Antibody Fv variants against a copper-binding protein

The target is a copper-binding protein, possibly a single domain of it, whose residues carry no prefix here: MRTIFLSALVGASVSFASYTVQANQTWQGHGVVQSISDSAVMLRHEAIPELKWPAMTMPFTLSAGATLNDAKPGDEVTFTLERAGDGFQIISLTPAR

The starting Fv, with heavy (H:) and light (L:) chains each numbered sequentially: VH: EVQLVESGGGLVQPKGSLKLSCAASGFTFSRYSMNWVRQAPGKGLEWVARIRSKPRNYVTYYADSVKDRFTISRDDSQSMLYLQMNNLKTEDTAMYYCVREYGEYWGQGTSVTVSS VL: DIQMTQSPASLSASVGETVTITCRASGNVSFPLAWFQQKQGKSPQLLVYNAMMLGDGVPSRFSGSGSGTQYSLKINSLQPEDFGSYYCQHDYDYPWTFGGGTKLEIK

Predicted structure:
């Protein structure tokens, strides 16, 4: 009886939860960099039909790990968005050739 | 509310040293590039130094007028920006401003006077 | 290095007038150009970023325009609180230089 209780207390079962890392859905857009800082980029972008967004110029928050590929003001880019809270953030900018 | 508060200014002799501090609050400090901008008495604004954010590897930039004499640094755990100023010259006399990124927020400044 | 040439260096105007301040870059700075206002004895404050975007809380009587090497700040219907100094700055490429400033005085 004592040994069973000690084994139960010491050898408490570790439940291995299956960790499923769910990748966020992403969307791609195309546009021109108007300005870029460490925290944000202003893009004049083409419509993104999947989001029902018209062509427009707007700021986007950059994710902490965003890949900028040396994008500069004036560059044409393909950008990748993911959801961040109630909005979106950019995870990559890829300049056209 | 975003606040930037500079300190550490004062009177110093030429070839002396001084360290400026800027205490930041109201935003995620580690995500923003930070700058020092100065203004000599009766003169215009001059950009001095920039340090990039943690995701951009803290890369630093300096105006030619201060390169090799000034060192910009930051402590993200305390939300502090610093400017170490060595080998000071009379032309370094100015109000020094802590500035977030592209100038969306400015501190009130700290005054540095370099005089014999 | 890109130099910013700001004009005029000083300007006298009356309340209710419209004024324009210009900034010329020695090379193409694209869109990342800002305008700052500095009232006497105070820190600078952002008015315009990305050449034409108003900063938070900036009155609509301010407007920015331009592209390439030529940029302007327009102030419609001047108010007493608009008198002070104005600076442009580009954020295109290192080093990030300011214009020499424009002092706007009451006539």
């Amino acid at each position: 009886m004592r040994t069973i209780f000690l084994s139960a207390l010491v050898g408490a079962s570790v439940s291995f939860a299956s960790y499923t890392v769910q990748a966020n859905q992403t969307w791609q857009g195309h546009g021109v960099v108007q300005s870029i800082s460490d925290s944000a980029v202003m893009l004049r972008h083409e419509a993104i039909p999947e989001l029902k967004w018209p062509a427009m110029t707007m700021p986007f928050t950059l994710s902490a790990g965003a890949t900028l590929n040396d994008a500069k003001p004036g560059d044409e880019v393909t950008f990748t968005l993911e959801r961040a809270g109630d909005g979106f953030q950019i995870i990559s900018l890829t300049p056209a050739r | 509310e975003v606040q930037l508060v500079e300190s550490g200014g004062g009177l110093v002799q030429p070839k002396g040293s001084l360290k400026l501090s800027c205490a930041a609050s109201g935003f995620t400090f580690s995500r923003y590039s930070m700058n020092w901008v100065r203004q000599a008495p009766g003169k215009g604004l001059e950009w001095v130094a920039r340090i990039r954010s943690k995701p951009r590897n803290y890369v630093t930039y300096y105006a030619d007028s201060v390169k090799d004499r000034f060192t910009i640094s930051r402590d993200d755990s305390q939300s502090m920006l610093y400017l170490q100023m060595n080998n000071l010259k009379t032309e370094d006399t100015a109000m020094y401003y802590c500035v977030r990124e592209y100038g969306e927020y400015w501190g009130q400044g700290t005054s540095v006077t370099v005089s014999s | 290095d890109i130099q910013m040439t700001q004009s005029p260096a000083s300007l006298s105007a009356s309340v209710g007038e419209t004024v324009t301040i210009t900034c010329r870059a020695s090379g193409n700075v694209s869109f990342p150009l800002a305008w700052f206002q500095q009232k006497q004895g105070k820190s600078p404050q952002l008015l315009v970023y990305n050449a034409m975007m108003l900063g938070d809380g900036v009155p609509s009587r301010f407007s920015g325009s331009g592209s390439g090497t030529q940029y302007s700040l327009k102030i419609n219907s001047l108010q007493p609180e608009d008198f002070g100094s104005y600076y442009c700055q580009h954020d295109y490429d290192y080093p990030w230089t300011f214009g020499g400033g424009t002092k706007l005085e009451i006539k």

All structures and effects described here come from computation, not from experiment.

The first variant is H:S33->A, in CDR-H1, where the serine rests against target D38. Predicted affinity rises, and this variant becomes the incumbent. The alanine keeps the contact, and H:R52 now lies against D38 as well as forming a salt bridge with it. The serine made no hydrogen bond to the target, so dropping its hydroxyl probably spares the cost of burying an unpaired polar group.

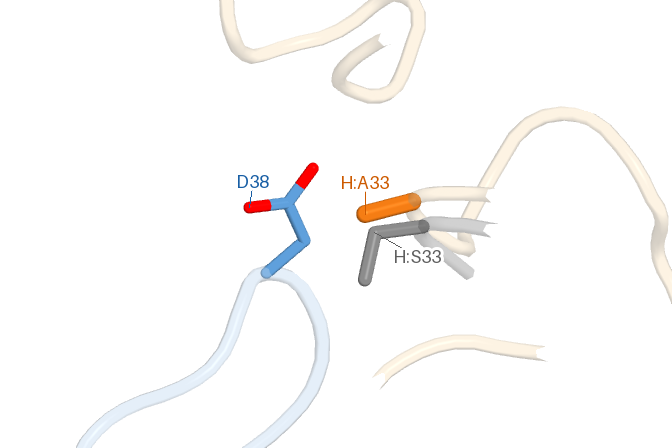
H:S33->A beside target D38, with the old side chain in gray, the new one in orange and target residues in blue. Each close-up shows one of several predicted models, with close polar atoms joined by dashes; the text goes by what most predictions agree on, which may be fewer bonds.

H:Y32->H + L:Y92->F changes two tyrosines, the heavy-chain one touching S39 and the light-chain one touching P73. The pair lowers predicted affinity. The histidine hydrogen-bonds to S39 and the phenylalanine stays on P73, while H:E101 gains a bond to the D38 backbone but loses its close fit against S37. The new polar contacts may not repay the lost packing, though neither substitution can be blamed alone.

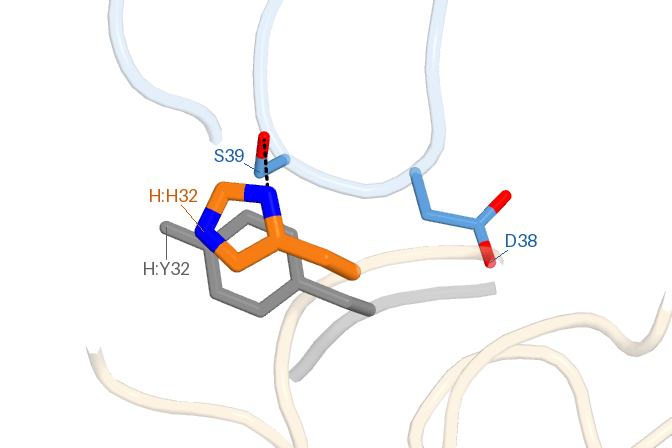
H:Y32->H with target D38 and S39.

L:F31->P replaces a CDR-L1 ring that lies against Q34, on a target strand. Predicted affinity falls. Proline still reaches Q34, but H:R52 no longer fits closely against D38. A second proline directly before L:P32 may restrict the loop unfavorably.

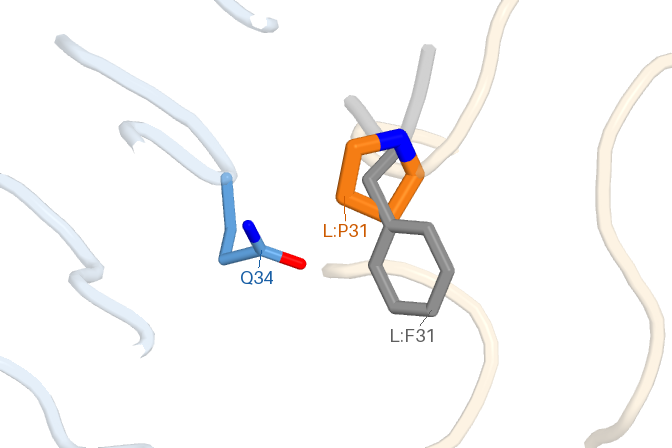
L:F31->P next to target Q34.

H:R52->K + H:S53->P alters two CDR-H2 residues that hold D38, the arginine by a salt bridge and the serine by hydrogen bonds from its side chain and backbone. Predicted affinity drops, and the Fv adopts a different pose. Lysine keeps a salt bridge to D38, while proline sits against A64 instead. Proline has neither a hydroxyl nor a backbone NH to offer the carboxylate, a likely cost, although the lysine may also contribute.

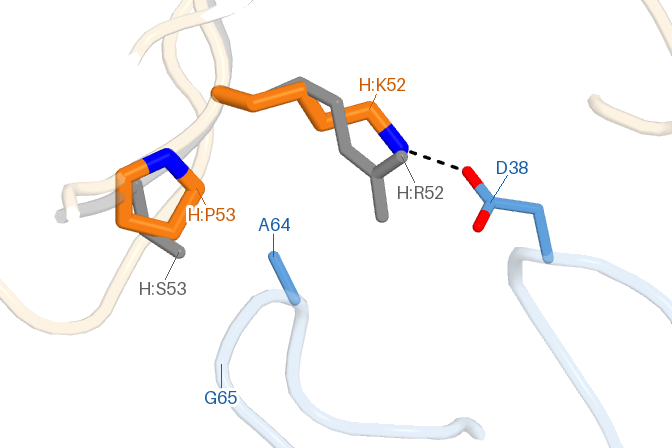
H:R52->K + H:S53->P with target D38, A64 and G65, the old binder overlaid on the new pose.

H:R52->E + H:S53->K acts on the same salt bridge and hydrogen bonds to D38. Predicted affinity falls sharply, and the Fv cannot be placed on the target with any certainty. Plausibly the glutamate repels D38, and the long lysine cannot reproduce the serine's short-range bonds.

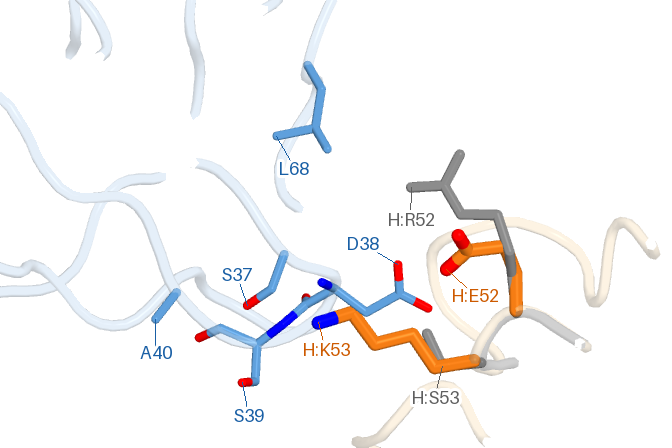
H:R52->E + H:S53->K near target S37, D38 and S39, the variant overlaid on the earlier pose.

H:E101->M replaces the CDR-H3 glutamate that hydrogen-bonds to S37, S39 and the S39 backbone, and lies against S37 and the like-charged D38. The result is a large fall in predicted affinity. No reliable binding mode emerges. Methionine has a similar reach but is a poor hydrogen-bond acceptor, which suggests that those bonds are worth more than relief from the nearby negative charge.

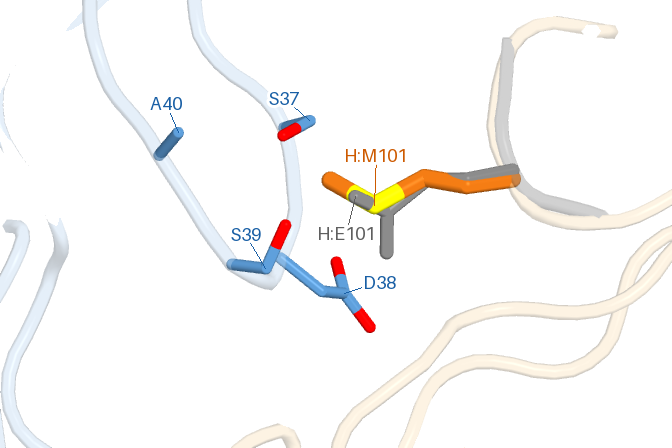
H:E101->M near target S37, D38 and S39, the variant overlaid on the earlier pose.

H:E101->F puts an aromatic ring in place of that glutamate and its bonds to S37 and S39. Here predicted affinity falls. The Fv binds in another pose, with the ring against D38, S39 and A64. Nonpolar contact seems a poor replacement for an acceptor facing the serine hydroxyls.

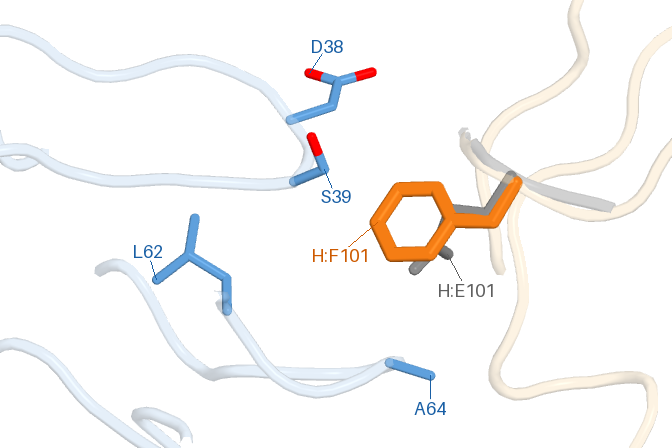
H:E101->F with target D38, S39, L62 and A64, the old binder overlaid on the new pose.

H:R56->N shortens a CDR-H2 arginine that runs past D38 and L68 and hydrogen-bonds to the backbone of A66. The variant has lower predicted affinity than the incumbent. Asparagine bonds to D38 instead, the pose shifts, and H:R52 loses its close fit against D38. The side chain is probably too short to tie the binder to the target loop carrying A66 and L68.

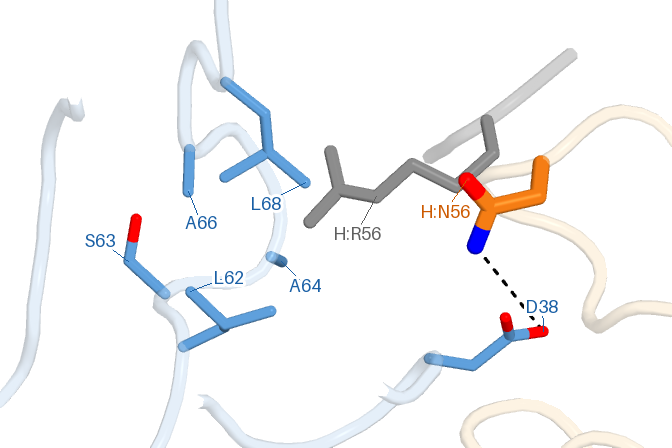
H:R56->N with target D38, A66 and L68.

H:Y102->R changes a CDR-H3 tyrosine that only grazes S37. Predicted affinity stays about level, and the incumbent is kept. Arginine hydrogen-bonds to S35 and lies against S37, and H:E101 gains a bond to the D38 backbone, while H:R52 loosens against D38. The cost of ordering and desolvating a long, charged side chain may cancel what the new contacts bring.

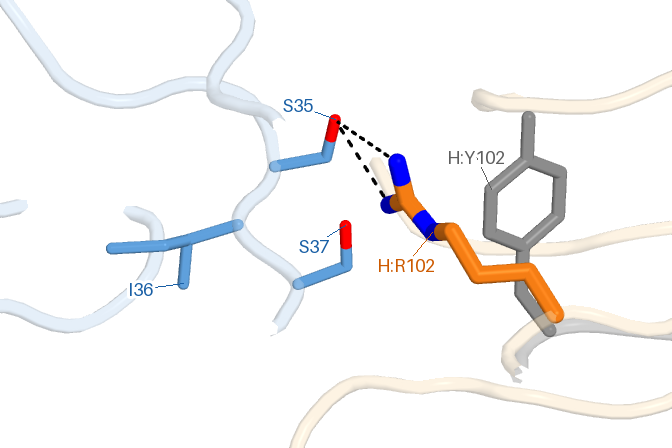
H:Y102->R with target S35, I36 and S37.

H:Y102->N puts a small amide at the same position on the fringe of S37. Predicted affinity rises, making this the new incumbent. Asparagine also just brushes S37, and H:R52 loses its close fit against D38, so the contacts do not explain the gain. A small polar residue may simply suit the loop better than bulky tyrosine or arginine.

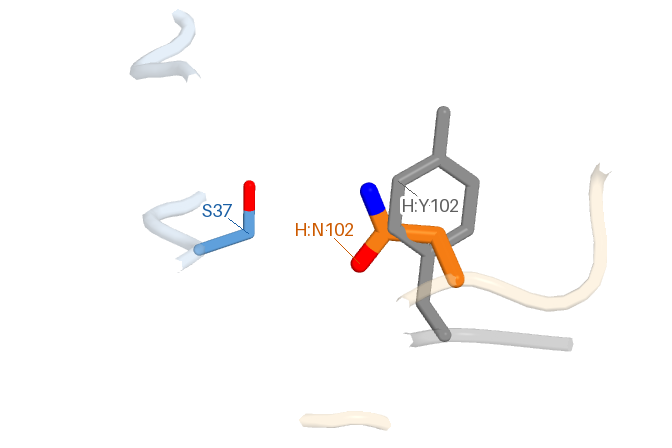
H:Y102->N beside target S37.

H:R31->I + L:Y92->A replaces a CDR-H1 arginine that hydrogen-bonds to the L62 backbone and touches A64, along with the CDR-L3 tyrosine on P73. Together they reduce predicted affinity. Isoleucine makes only glancing contact with D38 and S39, and alanine hardly reaches P73, although H:R56 picks up a bond to the D38 backbone. Contacts are lost on both sides of the site, and either loss could be responsible.

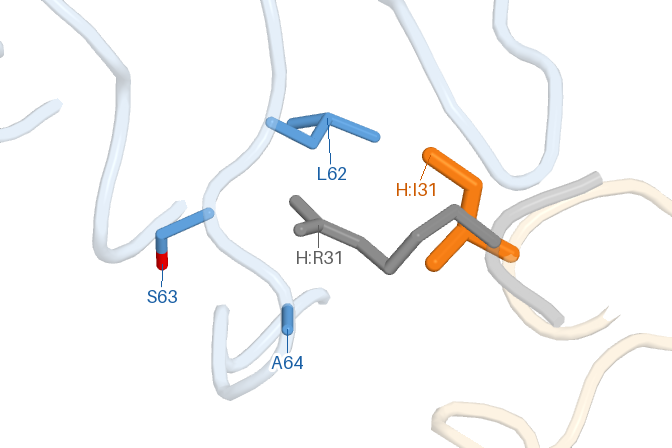
H:R31->I with target L62, S63 and A64.

H:S53->T + L:V29->I adds a methyl group to the serine that hydrogen-bonds to D38 and enlarges a CDR-L1 valine with no persistent target contact. Predicted affinity goes up, and both substitutions pass into the incumbent. Threonine keeps the side-chain and backbone bonds to D38, and isoleucine stays off the target. Elsewhere H:E101 bonds to the D38 backbone and L:S30 settles against P73, while H:R56 draws away from D38. Threonine may steady the hydroxyl, or isoleucine may reposition its loop; the variant does not separate the two.

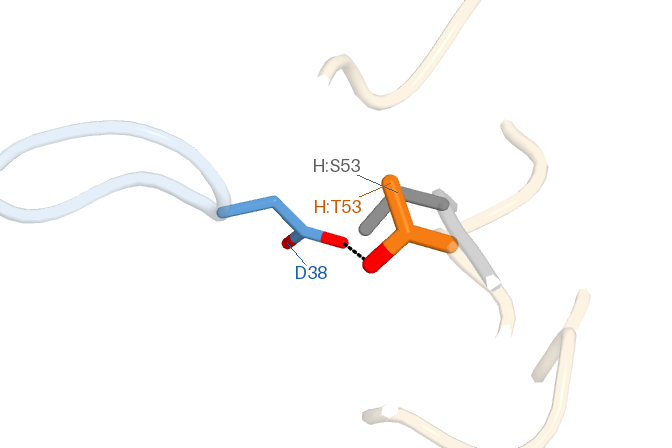
H:S53->T beside target D38.

H:R56->L exchanges the arginine, still bonded to the A66 backbone and touching L68, for a hydrophobic residue. Predicted affinity falls steeply. Leucine contacts L68 and D38 but cannot donate a hydrogen bond. Both it and asparagine lose the link to A66, so the position appears to need length and a donor together.

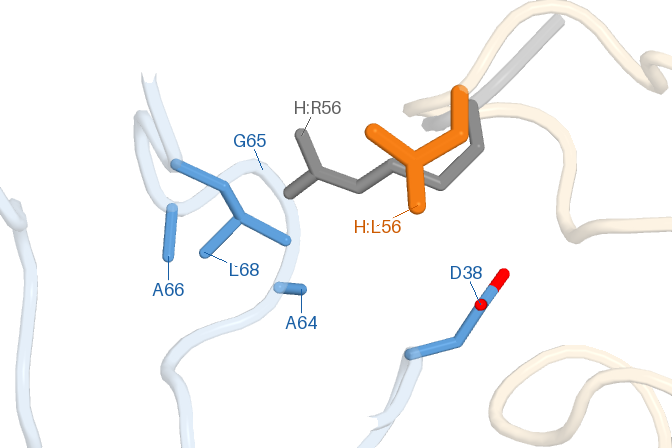
H:R56->L with target D38, A66 and L68.

L:S30->L + L:D93->Q changes the serine lying against P73 and the CDR-L3 aspartate that forms a salt bridge with K72. A large drop in predicted affinity follows. The modelled complex is too uncertain to read contacts from. Glutamine gives up the charge that pairs with K72, and leucine may crowd P73, but their shares are unknown.

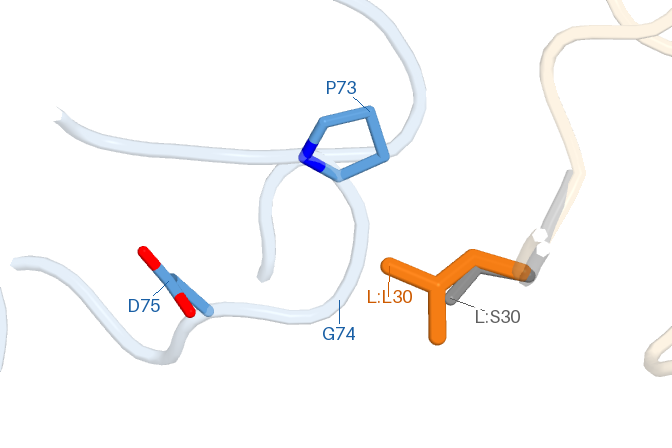
L:S30->L near target P73, G74 and D75, the variant overlaid on the earlier pose.

H:E101->F returns on the current incumbent, where the glutamate bonds to the S37 and S39 side chains and to the backbone of D38 and S39. This time predicted affinity falls a long way. The pose changes, and the ring lies against S39 and the stretch from T61 to A64. As before, losing the acceptor probably frees the Fv from its register on the S37 to S39 loop.

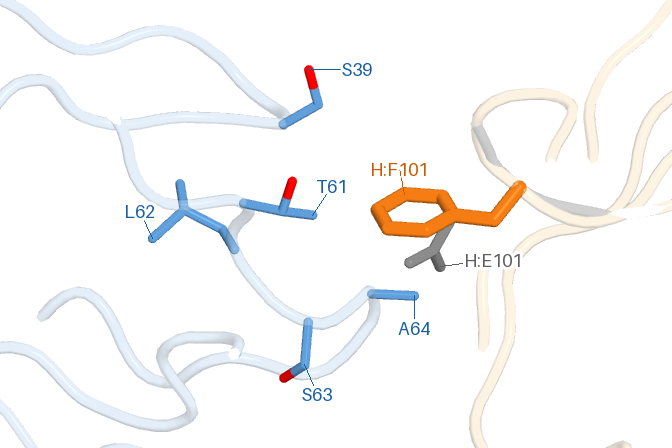
H:E101->F with target S39 and T61 to A64, the old binder overlaid on the new pose.

L:F31->Q swaps the ring on Q34 for a flexible polar side chain. Predicted affinity is essentially unchanged, and the incumbent stays. Glutamine only skims Q34, so the ring's contact seems to be worth little. That fits the idea that proline's cost here came from its effect on the backbone.

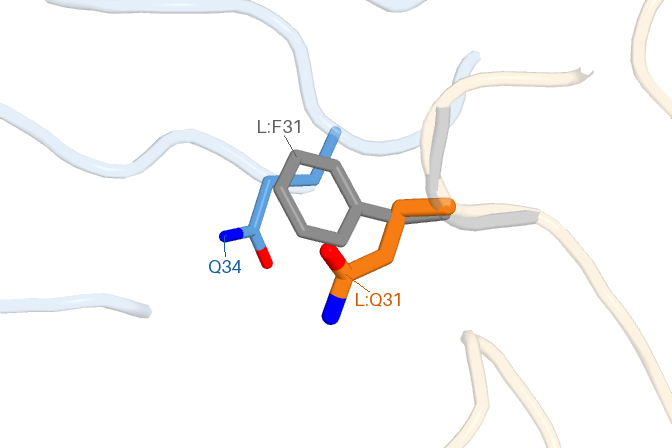
L:F31->Q next to target Q34.

L:P32->L replaces the CDR-L1 proline that sits against both S35 and P73. Predicted affinity falls heavily. No dependable pose is found. Leucine may be too large for the space between those residues, and it also removes proline's constraint on the loop.

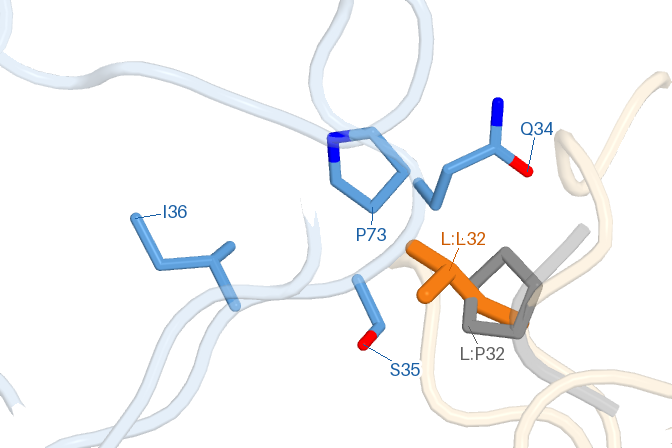
L:P32->L near target Q34, S35 and P73, the variant overlaid on the earlier pose.

The best design overall carries H:S33->A + H:S53->T + H:Y102->N + L:V29->I. Its predicted affinity is far above that of the starting Fv, with moderate confidence in the modelled interface. Its sequence is: VH: EVQLVESGGGLVQPKGSLKLSCAASGFTFSRYAMNWVRQAPGKGLEWVARIRTKPRNYVTYYADSVKDRFTISRDDSQSMLYLQMNNLKTEDTAMYYCVRENGEYWGQGTSVTVSS VL: DIQMTQSPASLSASVGETVTITCRASGNISFPLAWFQQKQGKSPQLLVYNAMMLGDGVPSRFSGSGSGTQYSLKINSLQPEDFGSYYCQHDYDYPWTFGGGTKLEIK

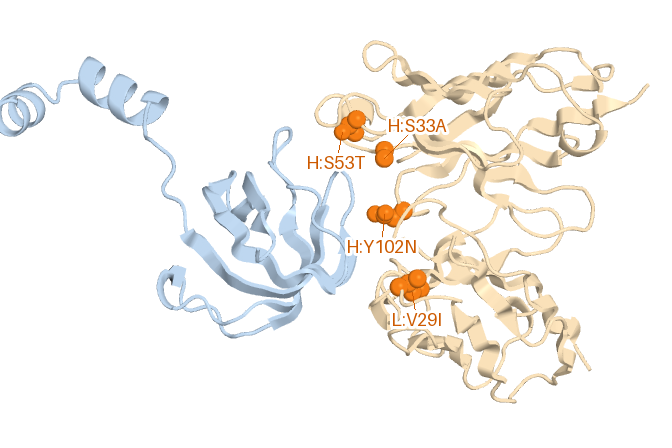
The whole final complex, with the target in pale blue, the binder in pale orange and side chains that differ from the start as orange spheres.

Against this target, the predictions favor a binder that grips the S37 to S39 loop with polar groups. Around D38 that means arginine at H:52 for the salt bridge, a small hydroxyl residue with a free backbone NH at H:53, and alanine over serine at H:33. H:101 is best left as glutamate, accepting hydrogen bonds from the serines and the loop backbone despite the neighboring negative charge. On the adjacent loop, the long arginine at H:56 is favored for reaching the A66 backbone. H:R31 makes a similar bond to L62, though it was changed only as part of a pair.

On the light-chain side, the predictions favor proline at L:32 against S35 and P73. Evidence from paired substitutions also supports keeping serine at L:30 and tyrosine at L:92 against P73, and aspartate at L:93 opposite K72. The edges are more forgiving: L:31 tolerates glutamine, and H:102 does best with asparagine among the residues tried.

The changes to avoid are hydrophobic residues at H:101 or H:56, a shorter side chain at H:56, proline at L:31, bulk at L:32, and disruption of the H:52 and H:53 pair by proline or charge reversal. The gains in predicted affinity come from modest substitutions that leave the existing hydrogen bonds and salt bridges in place.